# Redesigning an antibody Fv against a DUF2007 protein

Our target was a DUF2007 domain-containing protein from Sunxiuqinia, and the sequence used may represent just one domain of it.

Target sequence: MVIFSGKPIDAEMINQLLNDQGIVTLISNKLMGSIAPWQVSAGGFEPVEVIINKEDQQKARELIAAFHEAE

The binder was an antibody Fv, with heavy (HC) and light (LC) chains numbered sequentially rather than by an antibody scheme.

Starting design: VH: QVQLVQSGAEVKKPGSSVKVSCKASGGRSIFLSISWVRQAPGQGLEYLGYIIAVFNEINYNEKFKGRVTITADKSTSTAYMELSSLRSEDTAVYYCARMFMEFSENVWRLDVWGQGTMVTVSS VL: DVVMTQSPLSLPVTLGQPASISCRSSQSLVLSNGKSFVNWFQQRPGQSPRRLIYKVSERYSGVPDRFSGSGSGTDFTLKISRVEAEDVGVYYCMQGRGTTATFGQGTKLEIK

Modelled complex:
Amino acid sequence: MVIFSGKPIDAEMINQLLNDQGIVTLISNKLMGSIAPWQVSAGGFEPVEVIINKEDQQKARELIAAFHEAE
Amino acid sequence: QVQLVQSGAEVKKPGSSVKVSCKASGGRSIFLSISWVRQAPGQGLEYLGYIIAVFNEINYNEKFKGRVTITADKSTSTAYMELSSLRSEDTAVYYCARMFMEFSENVWRLDVWGQGTMVTVSS
Amino acid sequence: DVVMTQSPLSLPVTLGQPASISCRSSQSLVLSNGKSFVNWFQQRPGQSPRRLIYKVSERYSGVPDRFSGSGSGTDFTLKISRVEAEDVGVYYCMQGRGTTATFGQGTKLEIK
Repeated sequence: MVIFSGKPIDAEMINQLLNDQGIVTLISNKLMGSIAPWQVSAGGFEPVEVIINKEDQQKARELIAAFHEAE
Repeated sequence: QVQLVQSGAEVKKPGSSVKVSCKASGGRSIFLSISWVRQAPGQGLEYLGYIIAVFNEINYNEKFKGRVTITADKSTSTAYMELSSLRSEDTAVYYCARMFMEFSENVWRLDVWGQGTMVTVSS
Repeated sequence: DVVMTQSPLSLPVTLGQPASISCRSSQSLVLSNGKSFVNWFQQRPGQSPRRLIYKVSERYSGVPDRFSGSGSGTDFTLKISRVEAEDVGVYYCMQGRGTTATFGQGTKLEIK
């Protein structure tokens, strides 16, 4: 499942946060794949997805929320 | 410290729509989490809905379902609430408030509040 | 839906005296961890609501220690040990769970 979609730097931060707590992640960059450049929509584009196993959703959401609260 | 600054007061006719903005400063824009609450003159507080932008999660109070639309722009750290088909009873101060959800128990709190946006609906 | 019922709705208090505000929920707010989750807000005249307490009894930073919260299950209380002039306003309890939140009707605290 996709837990986060956004800019590369933000996706990497989320990825590191999850990996530090033992959650397995996959990074998918839609601009590097089969997406043609002219199909990139104007405004609000979020090319990078952080993907996790569904079983980890609850823990991942808790970790991301706790990081936000502690900032 | 996080601060929420809302758009200015609006006077609207019945049947029209209003869109209120809420800009957050002092935090990371990807963590924009905003609940919307209104207060009719001399009345209490009424929950409208929320957005948790990091997860793209949006939920509405069923009382307002179909009339309220909540969105966010993470690039500008701004949340929006649009209320359509306005009626005189929609005259209220509209607040945004920063929310934190504890996902383990699915409970949440509000901490920082915006200054409020007065919306007056009159013919 | 969970209904939050406050009492009293109007609370005149002499300066320096204690104040107590009750909030009752129509359903138990006890969580799987045995704790309850109730929030309190203060709204001074002409101002936005201001955070006071979360998780029944946890004061936010900057909230004076004369404010305290207690309770569990369906009955919750906000206490002010010694009321000051700046405490005038309306106090709200709130519960937020899942996709909904409900507020109490508010308790207007006034200095008599």

Nothing was measured at the bench: every structure and every effect on binding was a model's prediction.

The site was mostly helical, taking in the target's Asp10, Met13 and Ile14 and a stretch from Gln58 to Glu69. Strand residues Ile3, Phe4 and Ser5 and loop residues Glu46 and Glu71 completed it. The starting design met this surface with its three HC loops and the framework residue HC Lys74. Each step was compared with the best design up to that point, which I'll call the parent.

## Step 1: Phenylalanine in place of HC Arg28, alanine in place of HC Ile30

Let's begin in CDR-H1. Arg28 lay against the target's Met13 and formed a salt bridge with its Glu71, while Ile30 rested on the target's Phe4 and Asp10. In the model, the two mutations appeared to impair binding severely.

No reliable bound arrangement emerged. Losing a charge and shrinking a hydrophobic side chain could each have mattered, and this step could not separate them.

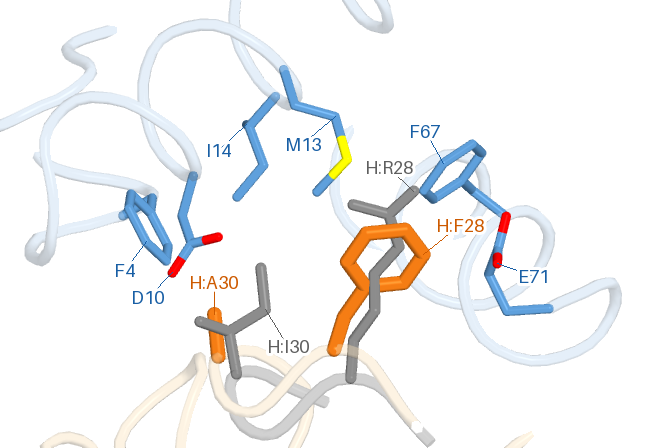
Phenylalanine in place of HC Arg28 and alanine in place of HC Ile30, with old side chains gray, new ones orange, and target residues including Phe4, Asp10, Met13 and Glu71 blue. Only one of the repeated predictions is pictured each time, with dashes for its possible hydrogen bonds; the text follows the consensus of the predictions, so the two can differ.

## Step 2: Tyrosine in place of HC Phe31, leucine in place of HC Phe100

Phe31, in CDR-H1, sat among the target's Met13, Ile64, Phe67, His68 and Glu71. Phe100, in CDR-H3, leaned on the target's His68 and Glu69. Checked in silico, the pair looked like a major downgrade.

The Fv could not be placed with confidence. The added hydroxyl, the lost ring or both might have been responsible.

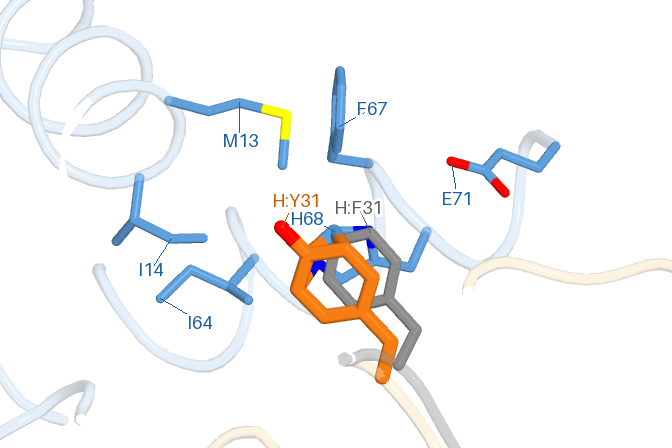
Tyrosine in place of HC Phe31, near the target's Met13, Ile64, Phe67 and His68.

## Step 3: Histidine in place of HC Arg98

Arg98, at the base of CDR-H3, only grazed the target's His68. Now, when it came to histidine here, predicted binding got much worse.

There was no dependable complex to inspect, and so light a contact did not explain the loss. Arginine at this position often supports the loop's shape, and may have done so here.

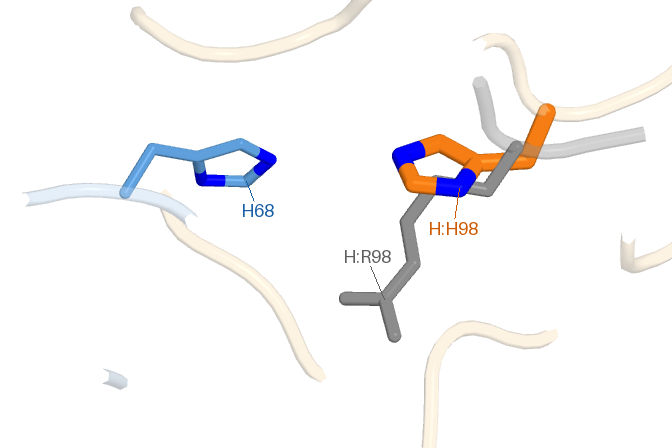
Histidine in place of HC Arg98, beside the target's His68.

## Step 4: Glutamate in place of HC Phe31, alanine in place of HC Ser104

Phe31 occupied the patch around the target's Met13, Ile64 and Phe67, while Ser104, in CDR-H3, hydrogen-bonded through its backbone to the target's Glu62. The prediction flagged a possible large loss of affinity.

The binding geometry was left uncertain. A charge in a largely hydrophobic patch seemed the likelier cause, since alanine can still make backbone bonds, but the mutations were not tested apart.

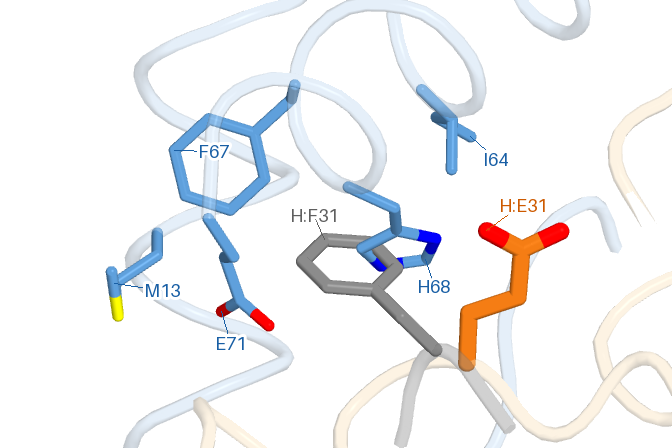
Glutamate in place of HC Phe31, with the target's Met13, Ile64, Phe67, His68 and Glu71.

## Step 5: Histidine in place of HC Phe100

The ring of Phe100 covered the target's His68 and Glu69. The histidine variant's affinity was estimated to be lower than the parent's.

Histidine touched the target's Glu69 and hydrogen-bonded to it, but no longer lay against its His68. The polar bond apparently did not repay the lost packing.

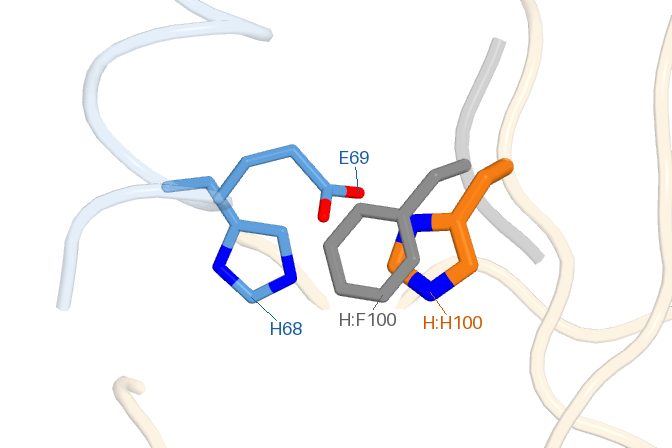
Histidine in place of HC Phe100, with the target's His68 and Glu69.

## Step 6: Asparagine in place of HC Arg109

Arg109, in CDR-H3, formed a salt bridge with the target's Glu69. Asparagine appeared to weaken modelled binding greatly.

No convincing complex came back. A short, neutral amide cannot make a salt bridge, which suggested that this charge pair helped to anchor the loop.

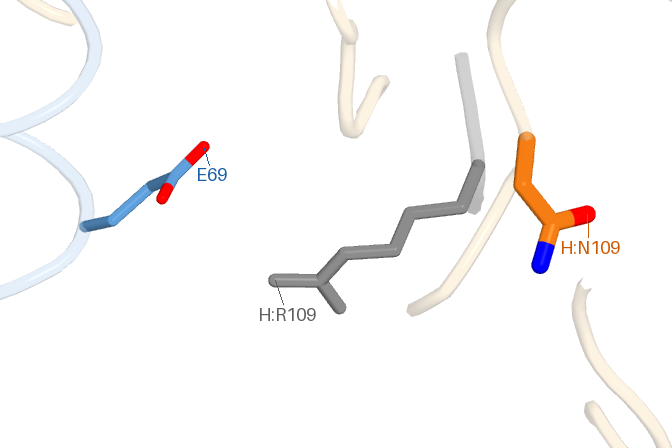
Asparagine in place of HC Arg109, with the target's Glu69.

## Step 7: Tyrosine in place of HC Phe31

This time tyrosine came alone, adding one hydroxyl to the ring that met the target's Met13, Ile64, Phe67, His68 and Glu71. On computational inspection, it looked like a steep downgrade.

The model settled on no trustworthy placement. Perhaps the patch offered the hydroxyl neither room nor a bonding partner. This mutation sufficed for a loss like that of step 2, leaving the effect of HC Leu100 unknown.

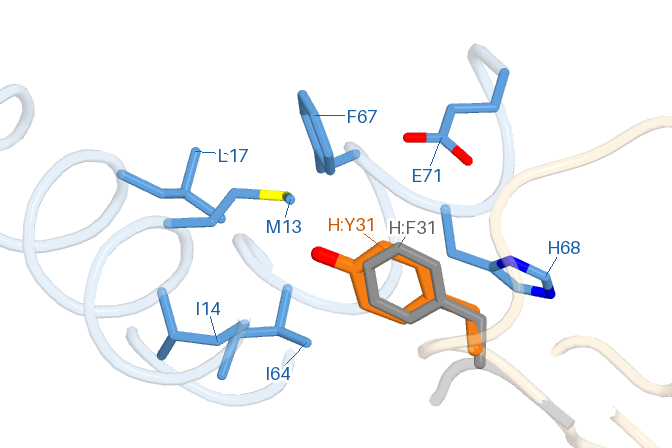
Tyrosine in place of HC Phe31, amid the target's Met13, Ile14, Leu17, Ile64 and Phe67.

## Step 8: Asparagine in place of HC Arg28

Recall that Arg28 touched the target's Met13 and paired with its Glu71. When it came to asparagine, predicted binding stayed about where it was, and the parent was kept.

Asn28 gave up those contacts but hydrogen-bonded through its backbone to the target's Glu71. The salt bridge therefore seemed dispensable, making the lost charge alone a poor explanation for step 1.

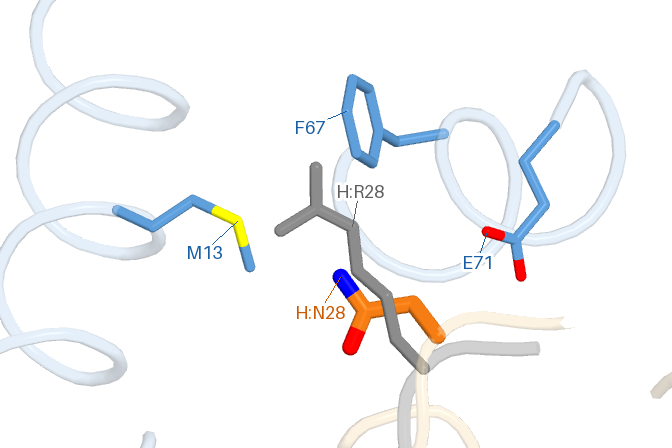
Asparagine in place of HC Arg28, with the target's Met13, Phe67 and Glu71.

## Step 9: Glutamate in place of HC Phe55

Over in CDR-H2, Phe55 nestled against the target's Ile3, Arg61 and Ile64. The model flagged a possible sharp drop in affinity.

It gave no credible bound structure. You might imagine glutamate pairing with the target's Arg61, but covering the two isoleucines probably mattered more.

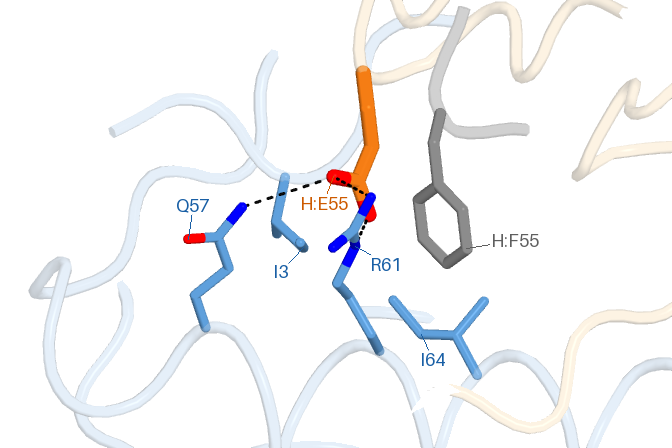
Glutamate in place of HC Phe55, with the target's Ile3, Gln57, Arg61 and Ile64.

## Step 10: Aspartate in place of HC Phe55

Next, a shorter acid replaced the same ring on the target's Ile3, Arg61 and Ile64. This variant's affinity was estimated to be far below the parent's.

Again the complex was unresolved. Both acids fitted the idea that this spot needed hydrophobic bulk, though neither showed that it had to be aromatic.

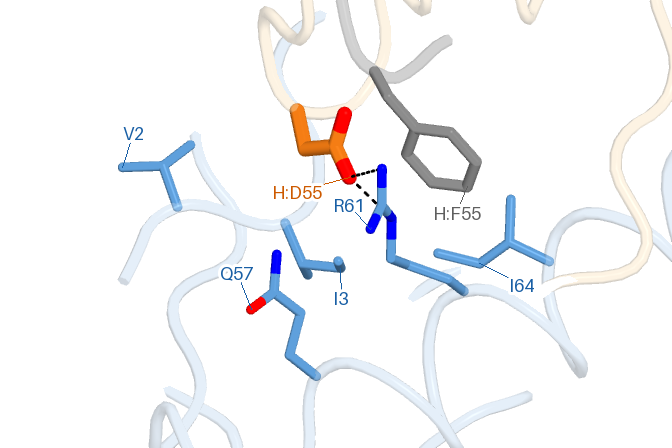
Aspartate in place of HC Phe55, near the target's Val2, Ile3, Arg61 and Ile64.

## Step 11: Serine in place of HC Phe31

Phe31 spanned the target's Met13 and the helix carrying its Ile64, Phe67 and His68. Serine appeared to do heavy damage to predicted binding.

The Fv found no clear seat, presumably because a small polar side chain left the patch unfilled. Together with tyrosine and glutamate, this pointed to a need for both the size and the nonpolar character of phenylalanine.

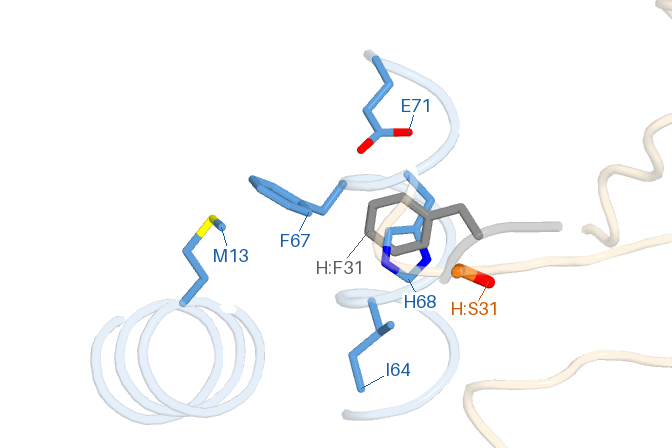
Serine in place of HC Phe31, with the target's Met13, Ile64, Phe67, His68 and Glu71.

## Step 12: Glutamine in place of HC Ile30

Ile30 lay across the target's Phe4 and Asp10. Checked by computation, glutamine looked like a downgrade.

Gln30 touched and hydrogen-bonded to the target's Asp10 but left its Phe4. HC Arg28 traded the target's Met13 and the Glu71 salt bridge for contacts with its His68 and Phe67 backbone. HC Phe31 reached the target's Ile14, and HC Lys74 lost its salt bridge to the target's Glu46. The lost packing and charge pairs plausibly outweighed the gains, and the starting design remained the parent.

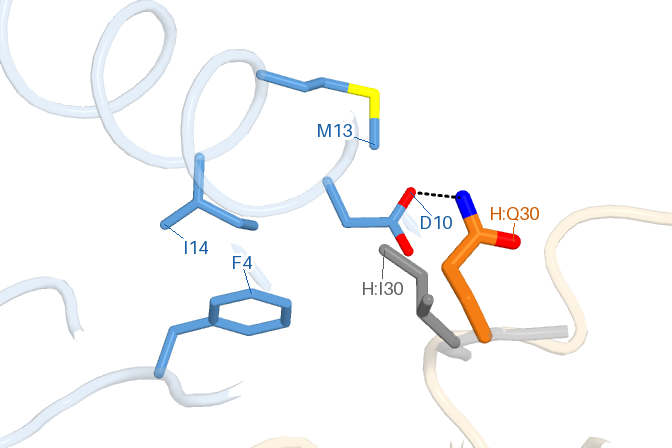
Glutamine in place of HC Ile30, with the target's Phe4, Asp10, Met13 and Ile14.

## Step 13: Tyrosine in place of HC Phe103, isoleucine in place of HC Leu110

Both positions belonged to CDR-H3. Phe103 rested on the target's Arg61 and Ala65, its backbone hydrogen-bonded to the target's Gln58, while Leu110 made no lasting target contact. Now, with this pair, predicted binding got better, and both mutations were carried forward.

Tyr103 kept the old contacts, and both it and HC Ser104 now pressed against the target's Glu62. Ile110 stayed off the interface. These charged surroundings may have suited a hydroxyl-bearing ring, but Ile110 could have adjusted the loop, so the credit belonged to the pair.

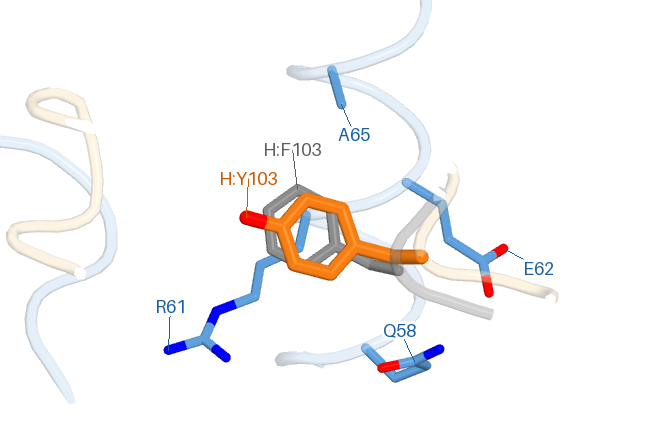
Tyrosine in place of HC Phe103, with the target's Gln58, Arg61, Glu62 and Ala65.

## Step 14: Lysine in place of HC Ser104

In the new parent, Ser104 sat against the target's Glu62. The calculation flagged a possible affinity gain, and lysine joined the parent.

Lys104 touched the same glutamate, with no salt bridge seen. A positive charge near an acidic surface may have helped, although the contacts alone did not explain the gain.

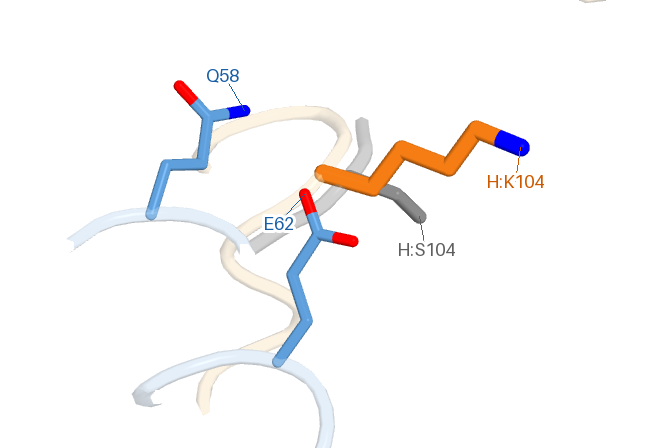
Lysine in place of HC Ser104, with the target's Gln58 and Glu62.

## Step 15: Isoleucine in place of HC Val54

Val54, in CDR-H2, contacted the target's Phe4 and Ile64. The isoleucine variant's affinity was estimated to be higher than the parent's, so it became the parent in turn.

Ile54 kept the target's Phe4 but left its Ile64, which HC Phe31 picked up. Phe31 lost contact with the target's Met13 and a backbone hydrogen bond to its His68, and HC Lys74 lost its bond to the target's Ser5 backbone. The extra carbon may have improved the hydrophobic fit, but these mixed changes gave no clear explanation.

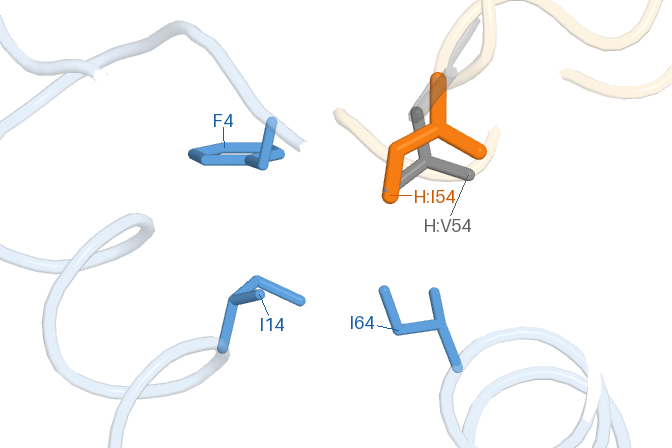
Isoleucine in place of HC Val54, with the target's Phe4, Ile14 and Ile64.

## Step 16: Asparagine in place of HC Phe100, lysine in place of HC Arg109

Phe100 lay over the target's His68 and Glu69, and Arg109 paired with that same glutamate. Together, the mutations appeared to impair computed binding badly, and neither was kept.

Lys109 preserved the salt bridge, while Asn100 touched only the target's Glu69. HC Arg28 gained contacts with the target's Phe67 and Glu71, HC Arg98 bonded to its His68 backbone, and HC Glu102 no longer sat near the like charge of its Glu69. Lost ring packing was a plausible cause, echoing step 5, though lysine could have contributed.

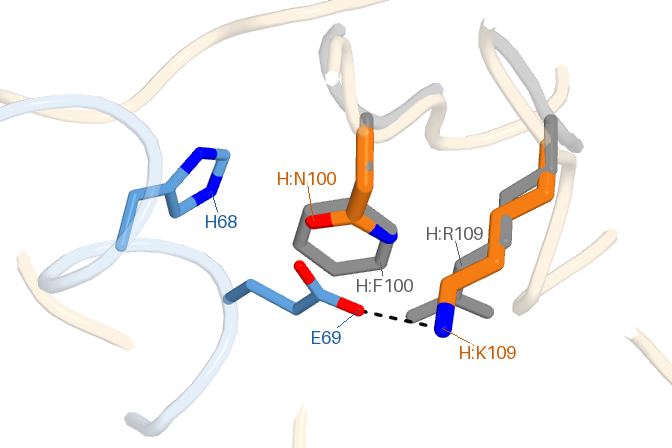
Asparagine in place of HC Phe100 and lysine in place of HC Arg109, with the target's His68 and Glu69.

## Step 17: Glutamine in place of LC Arg97

Arg97, in CDR-L3, had no persistent contact with the target. Checked in silico, glutamine looked like a wash, and the parent stood.

Gln97 also stayed off the target, which probably explained the indifference. HC Arg109 gained some packing against the target's Glu69, to no evident benefit.

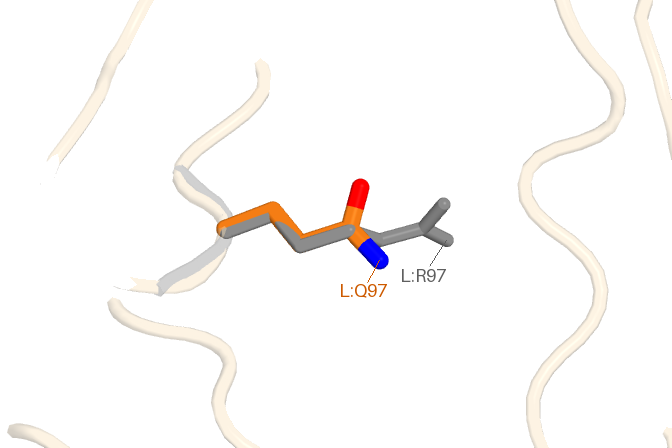
Glutamine in place of LC Arg97, with no target residue near enough to be drawn.

## The design with HC Ile54, Tyr103, Lys104 and Ile110

The best design overall came from step 15 and carried these four mutations. It was predicted to bind far better than the starting design, with moderate confidence in the modelled interface.

Final design: VH: QVQLVQSGAEVKKPGSSVKVSCKASGGRSIFLSISWVRQAPGQGLEYLGYIIAIFNEINYNEKFKGRVTITADKSTSTAYMELSSLRSEDTAVYYCARMFMEYKENVWRIDVWGQGTMVTVSS VL: DVVMTQSPLSLPVTLGQPASISCRSSQSLVLSNGKSFVNWFQQRPGQSPRRLIYKVSERYSGVPDRFSGSGSGTDFTLKISRVEAEDVGVYYCMQGRGTTATFGQGTKLEIK

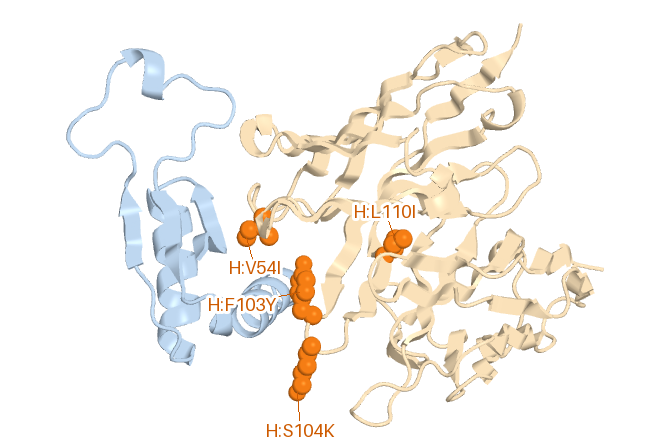
The whole final complex, with the target pale blue, the binder pale orange, and side chains that differ from the start as orange spheres.

So what did this target want? The predictions favored a hydrophobic core supplied by the HC: Phe31 against the target's Ile64, Phe67 and His68, Phe55 against its Ile3, Arg61 and Ile64, and Phe100 over its His68 and Glu69. Isoleucines at HC positions 30 and 54 covered the target's Phe4.

Around that core, they favored HC Arg109 paired with the target's Glu69, HC Lys104 beside its Glu62, and HC Tyr103 along the helix, tested only together with HC Ile110. HC Arg98 seemed worth keeping despite its scant contact, whereas HC position 28 tolerated asparagine and LC position 97 tolerated glutamine.

They argued against acids at HC position 55, against even an added hydroxyl on HC Phe31, and against a short neutral residue in place of HC Arg109. At HC positions 30 and 100, they preferred keeping nonpolar packing to trading it for a new hydrogen bond.